Target, a minor capsid protein: MIVEFLVCKVAQHLDSKRLEDIVKQKIESVQPYLDSMVLQDSNYFCPLKDSHLQKSSITNTKIGSGLLIWQTPYARAQYYGEKFDHSKQRNPNACAKWFEAAKARWHSKWVRFVNEMLKNS

Starting binder, a 94-residue minibinder: MAELEALLREALDAIAGPGNYELSVAPAPSGRVAVEVRAWPLGRPRSEREARRAFPMILRPLFSSDDPQAIADRFIRGFRLVFESQRELRREDQ

The site was largely helical. The binder's third strand lay along target Tyr33, Ser36 and Gln40, and the loop before it reached target Asn43 and Gln54. The binder's second helix ran from target Met117 and Phe113 to Tyr44 and Trp106. All structures and binding effects described here were computed, not measured.

## Variant 1

V82I greatly improved the modelled interface. In the second helix, isoleucine kept valine's partners, target Tyr33, Met37 and Phe113, and its extra carbon probably filled this hydrophobic patch more fully. Binder Arg74 also gained a hydrogen bond to the target's Met117 backbone, while binder Arg60 lost one to the Thr61 backbone. This variant became the parent, the design on which further edits were made.

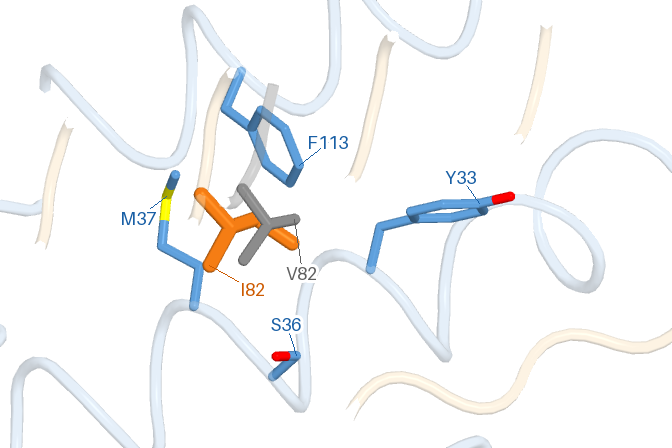
V82I, with the old side chain gray, the new one orange, and target Tyr33, Ser36, Met37 and Phe113 blue. Only one of the repeated predictions is pictured each time, with dashes for its possible hydrogen bonds; only those that persist from model to model count as bonds in the text.

## Variant 2

F55Q left predicted binding essentially unchanged. In the binder's loop, phenylalanine had rested against target Ser51, Gln54 and Lys55, whereas glutamine reached only Lys55. The ring apparently contributed little on this polar surface. The parent was retained.

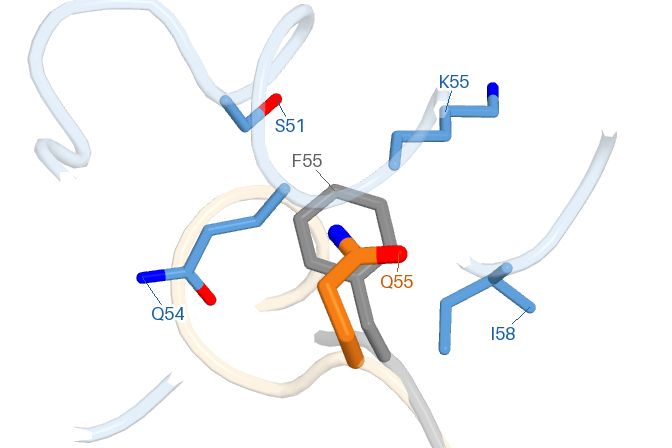
F55Q beside target Ser51, Gln54, Lys55 and Ile58.

## Variant 3

With R60E+F63D+R90I, predicted binding was sharply reduced. Binder Arg60 had lain against target Ile63, Phe63 had grazed target Tyr33, and Arg90 had donated a hydrogen bond to the target's Gln40 backbone. The edits put two acids on the third strand and removed that donor. The binder could no longer be placed reliably, no single edit could be blamed, and all were discarded.

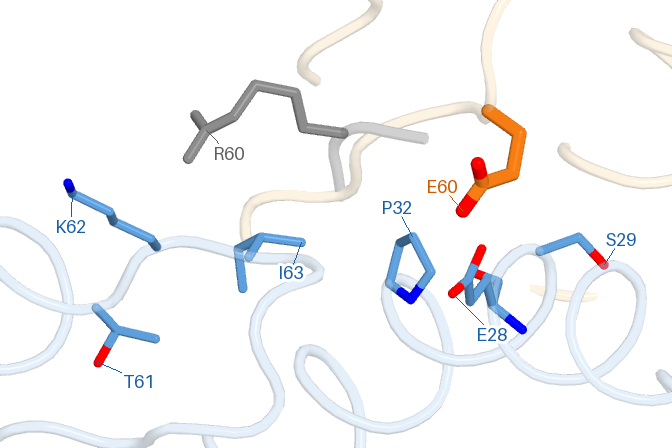
R60E overlaid on the parent's pose, near target Pro32, Thr61, Lys62 and Ile63.

## Variant 4

L59F caused the modelled interface to deteriorate severely. The strand's leucine had packed against target Tyr33, but with phenylalanine no dependable binding position emerged. A rigid, larger ring may fit poorly between the strand and the target helix. Leucine stayed.

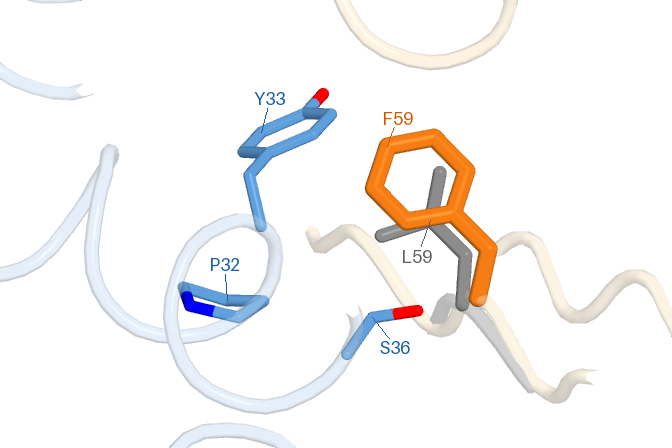
L59F superimposed on the parent's pose, with target Pro32, Tyr33 and Ser36.

## Variant 5

Predicted binding fell steeply with I58F+F63V+R90H. Binder Phe58 preserved the backbone hydrogen bond to target Ser36 and the packing on target Ile58, but Val63 lost its light touch on target Tyr33. Binder His90 leaned on target Tyr44 in place of bonding to the Gln40 backbone, and binder Arg74 gave up its bond to target Met117. The lost bonds may have mattered, though the edits were not separated. None was kept.

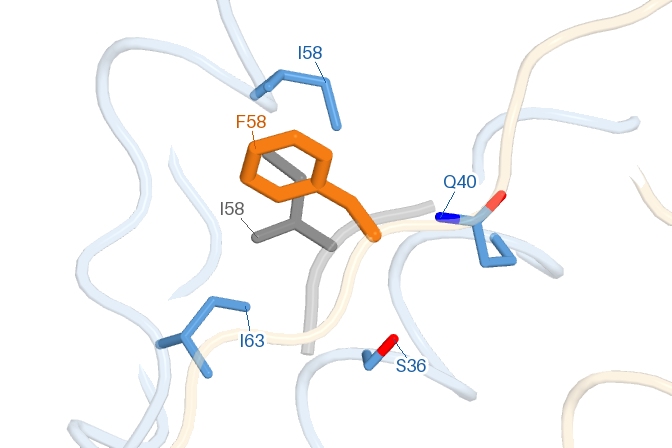
I58F among target Ser36, Gln40, Ile58 and Ile63.

## Variant 6

F55L improved the modelled interface. Leucine kept the loop's contacts with target Gln54 and Lys55, left Ser51, and added Asn43 and Ile58. The backbone of binder Ala51 also formed a hydrogen bond to target Lys55, although the Arg74 bond to target Met117 was lost. A compact, branched hydrocarbon seemed to settle toward target Ile58 better than either a ring or a polar amide. This variant became the parent.

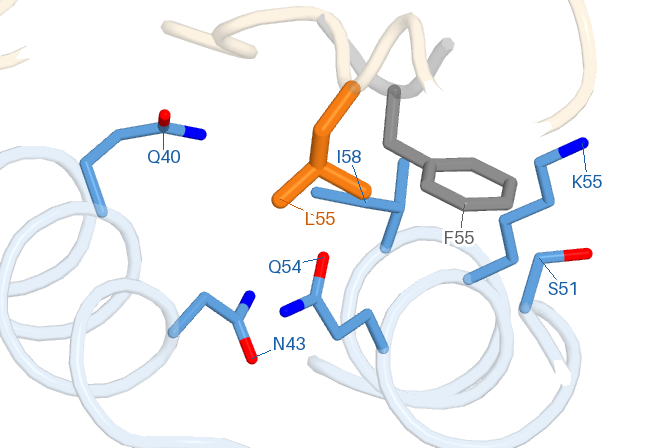
F55L with target Asn43, Ser51, Gln54, Lys55 and Ile58.

## Variant 7

After P56F, predicted binding was much reduced. Binder Pro56 had hydrogen-bonded through its backbone to target Gln40, and the variant had no trustworthy pose. Proline restricts backbone rotation, so it may have held the loop in shape for this bond; the bulk of phenylalanine could also have interfered. Proline was retained.

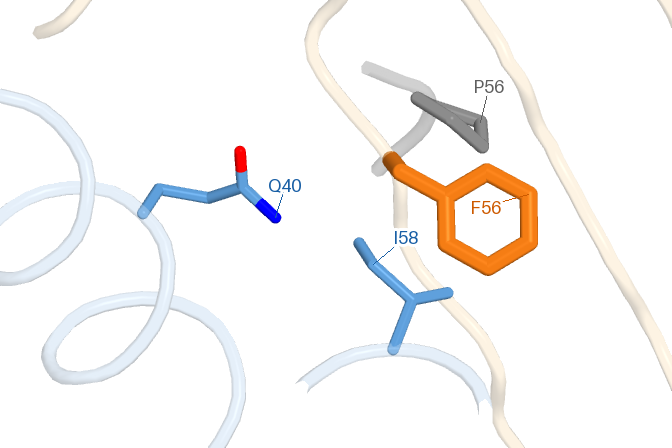
P56F near target Gln40 and Ile58.

## Variant 8

P61V+R77F+L81M improved predicted binding. On the strand, Val61 kept proline's contact with target Tyr33 but not with Pro32. On the helix, Phe77 gave up arginine's salt bridge to target Glu116 while still packing against Glu116 and Asn120, and it added Met117. Binder Met81 kept target Phe113 and extended to Glu116. Elsewhere, binder Ile58 reached target Leu39, Leu59 reached target Ser36, and Arg74 regained its bond to target Met117. Broader nonpolar packing plausibly outweighed the salt bridge, but the credit belonged to the set, and all three edits entered the parent.

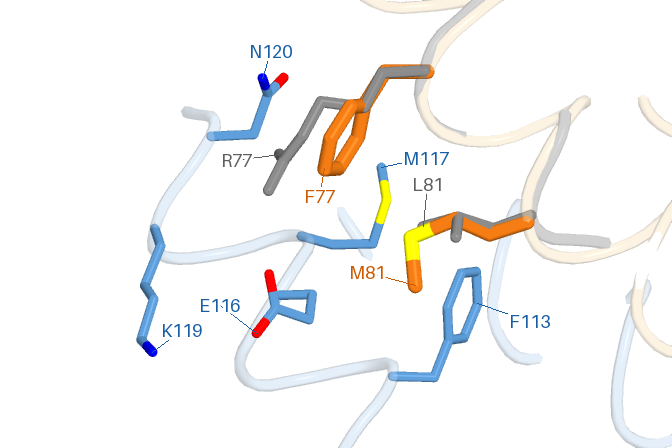
R77F and L81M facing target Phe113, Glu116, Met117 and Asn120.

## Variant 9

Q86F made no real difference to predicted binding. The helix's glutamine had packed on target Gln40 and hydrogen-bonded to Asp41; phenylalanine kept only the packing. Binder Asp93 lost a bond to target Tyr44, while binder Met81 and Leu89 each found extra packing, perhaps in compensation. The parent stood.

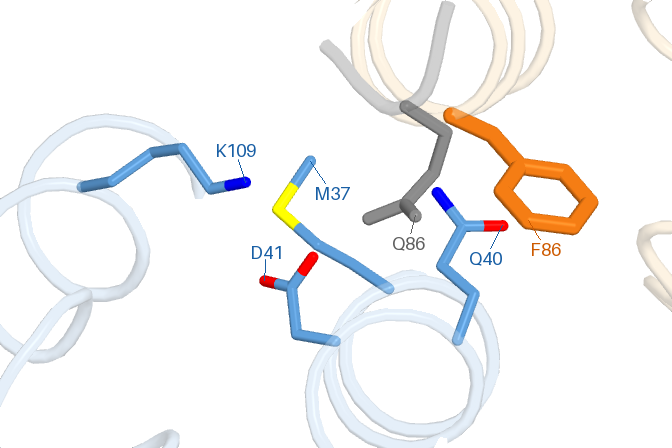
Q86F beside target Met37, Gln40, Asp41 and Lys109.

## Variant 10

With L59W, the modelled interface deteriorated greatly. Binder Leu59 had fitted against target Tyr33 and Ser36, whereas tryptophan left the binder's placement uncertain. As with phenylalanine, the likely cause was too much bulk for the space. The edit was dropped.

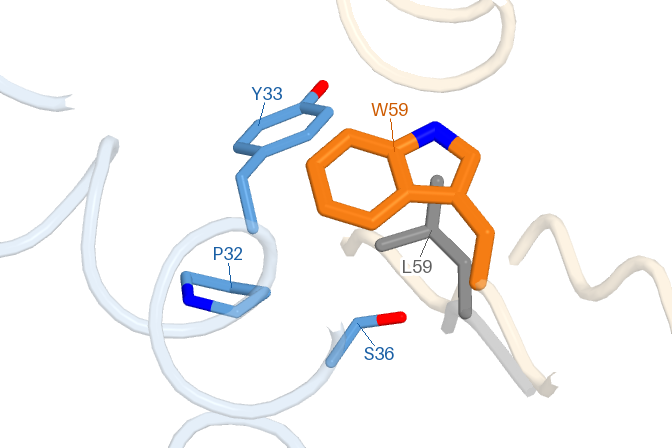
L59W laid over the parent's pose, with target Pro32, Tyr33 and Ser36.

## Variant 11

Predicted binding held level with A2S+I58V+F77R. Position 2, in the binder's first helix, had no consistent target contact before or after. The shorter Val58 kept the backbone bond to target Ser36 and packing on target Ile58, but lost Leu39 and Ile63. Binder Arg77 exchanged packing on target Met117 and Asn120 for a salt bridge and backbone hydrogen bond to Glu116. Either residue seemed workable at 77, although the edits may have offset one another. The parent was kept.

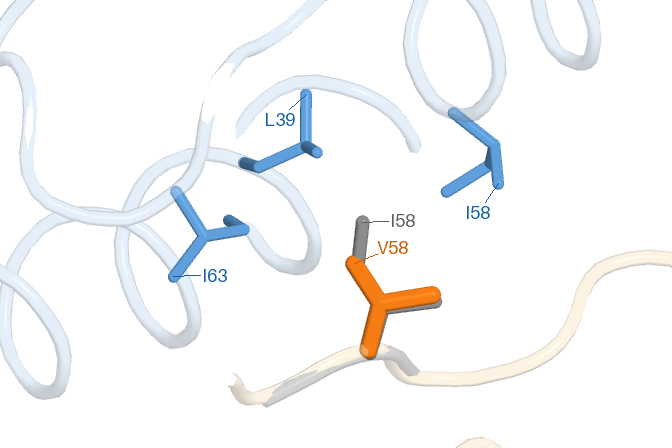
I58V near target Leu39, Ile58 and Ile63.

## Variant 12

Q86S left predicted binding about the same. Serine replaced glutamine's packing on target Gln40 and bond to Asp41 with a hydrogen bond to Gln40. Since both a small polar residue and a large aromatic one were tolerated, the Asp41 bond appeared dispensable. Glutamine remained.

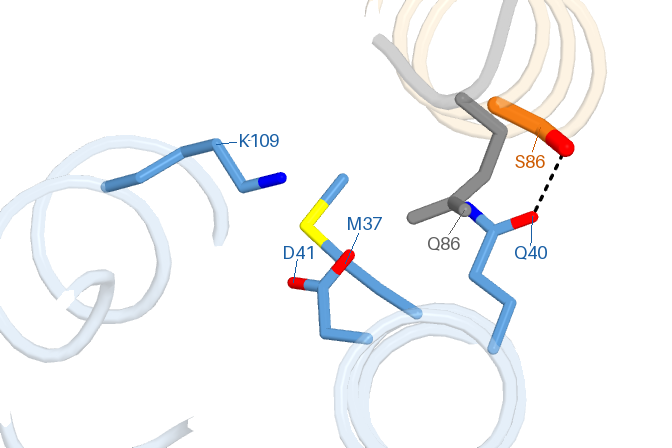
Q86S with target Met37, Gln40, Asp41 and Lys109.

## Variant 13

L55F+L59F+I82V markedly reduced predicted binding. Binder Phe55 lost target Lys55 and Ile58, Val82 lost target Ser36 and Phe113, and Arg74 let go of target Met117 and Asn120. Binder Phe59 did touch target Tyr33 and Ser36 here, so a ring could be placed there, though not necessarily comfortably. The set reversed two favorable edits and repeated an unfavorable one, so each may have contributed. It was discarded.

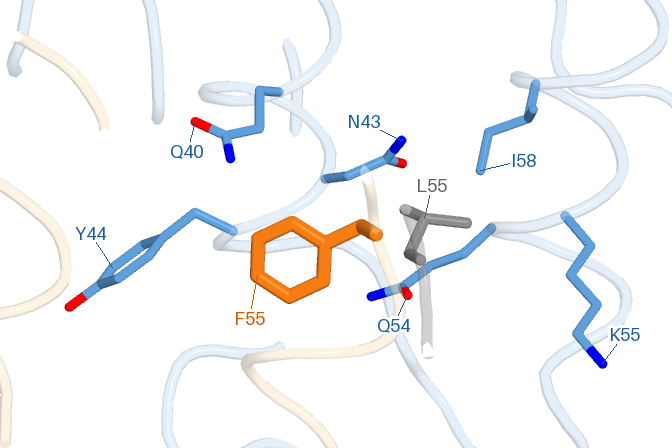
L55F among target Asn43, Gln54, Lys55 and Ile58.

## Variant 14

R38Q had no appreciable effect on the modelled interface. In the binder's second strand, arginine had only brushed target Ile58, and glutamine made no lasting contact. The charge seemed unimportant at this fringe, and the parent was retained.

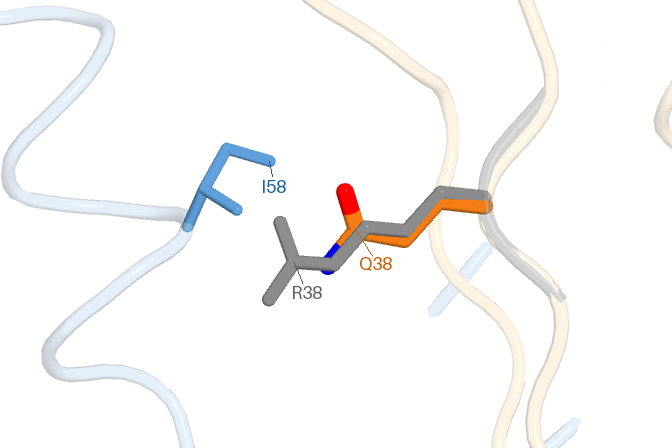
R38Q near target Ile58.

## Variant 15

The modelled interface deteriorated sharply with G78E. This helical glycine had sat just within reach of target Tyr33, Phe113 and Met117. With glutamate, which found no steady partner, the binder shifted, parting its Arg60 from target Ile63 and its Arg74 from target Met117. A long, charged side chain probably could not be buried against that hydrophobic patch. Glycine stayed.

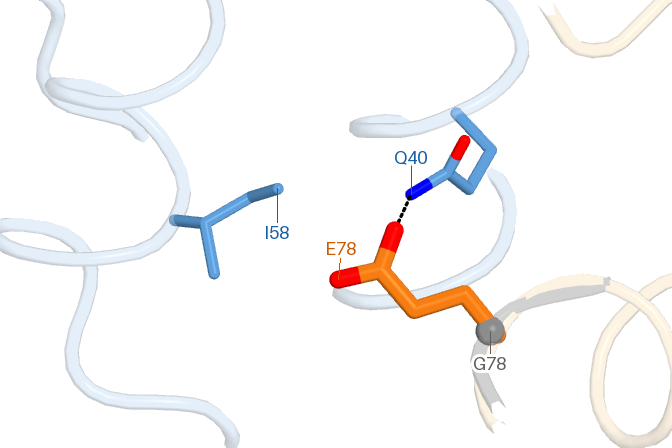
G78E, with the parent laid onto the variant's pose and target Gln40 and Ile58 drawn.

## Variant 16

R60S+F75S+D93T greatly reduced predicted binding. Binder Arg60 had packed on target Ile63, Phe75 had skimmed target Tyr33, and Asp93 had hydrogen-bonded to target Tyr44 and Asn93. The variant could not be positioned with confidence. Losing these contacts, or support for the binder's own fold from Phe75, might explain this, but the causes could not be separated. The edits were dropped.

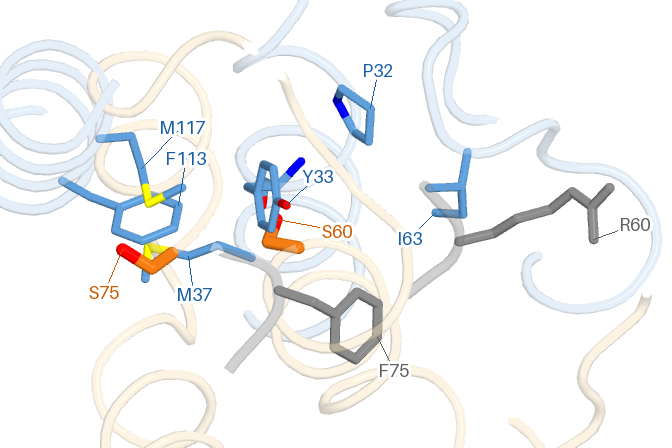
F75S and R60S overlaid on the parent's pose, with target Tyr33, Met37, Ile63, Phe113 and Met117.

## Variant 17

With R38F, predicted binding was effectively unchanged. Phenylalanine packed on target Ile58 where arginine had barely reached it, but binder Ile58 lost contact with target Leu39. The trade brought no evident gain, and the parent stood.

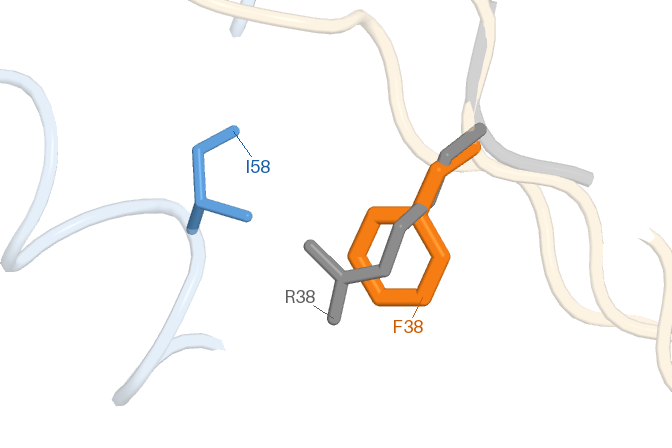
R38F beside target Ile58.

## The final design

The best design was variant 8, carrying F55L+P61V+R77F+L81M+V82I. Its interface was modelled with confidence, and its predicted binding was far better than that of the starting binder.

Final binder: MAELEALLREALDAIAGPGNYELSVAPAPSGRVAVEVRAWPLGRPRSEREARRALPMILRVLFSSDDPQAIADRFIFGFRMIFESQRELRREDQ

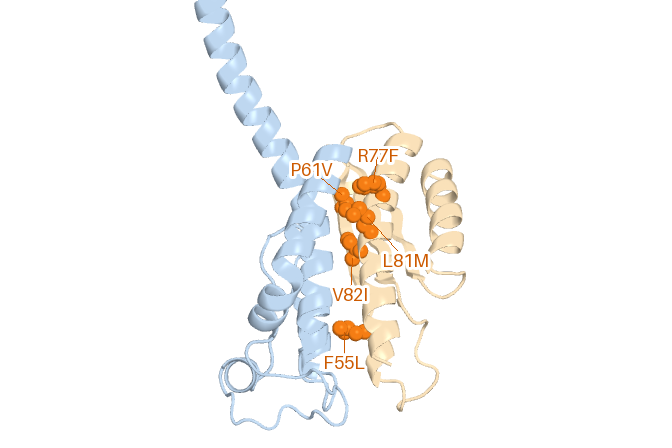
The final complex, with the target pale blue, the binder pale orange, and side chains differing from the start as orange spheres.

## What the target wants

The predictions favored closely fitted nonpolar side chains around target Tyr33, Met37, Phe113 and Met117: isoleucine at binder position 82, leucine at 59, and glycine at 78. Binder Val61, Phe77 and Met81 helped as a group. In the loop, the models preferred leucine at 55, reaching target Ile58, followed by proline at 56.

Polar contacts surrounded this core, including bonds from the binder's Ile58 backbone to target Ser36, from Arg90 to target Gln40, and from Asp93 to target Tyr44. Keeping binder Arg60, Phe63, Phe75, Arg90 and Asp93 appeared prudent, although they were changed only in combinations. Binder positions 38 and 86 accepted both polar and aromatic residues without gain. The predictions argued most clearly against large aromatic rings at 59, phenylalanine in place of Pro56, and a bulky acid at 78.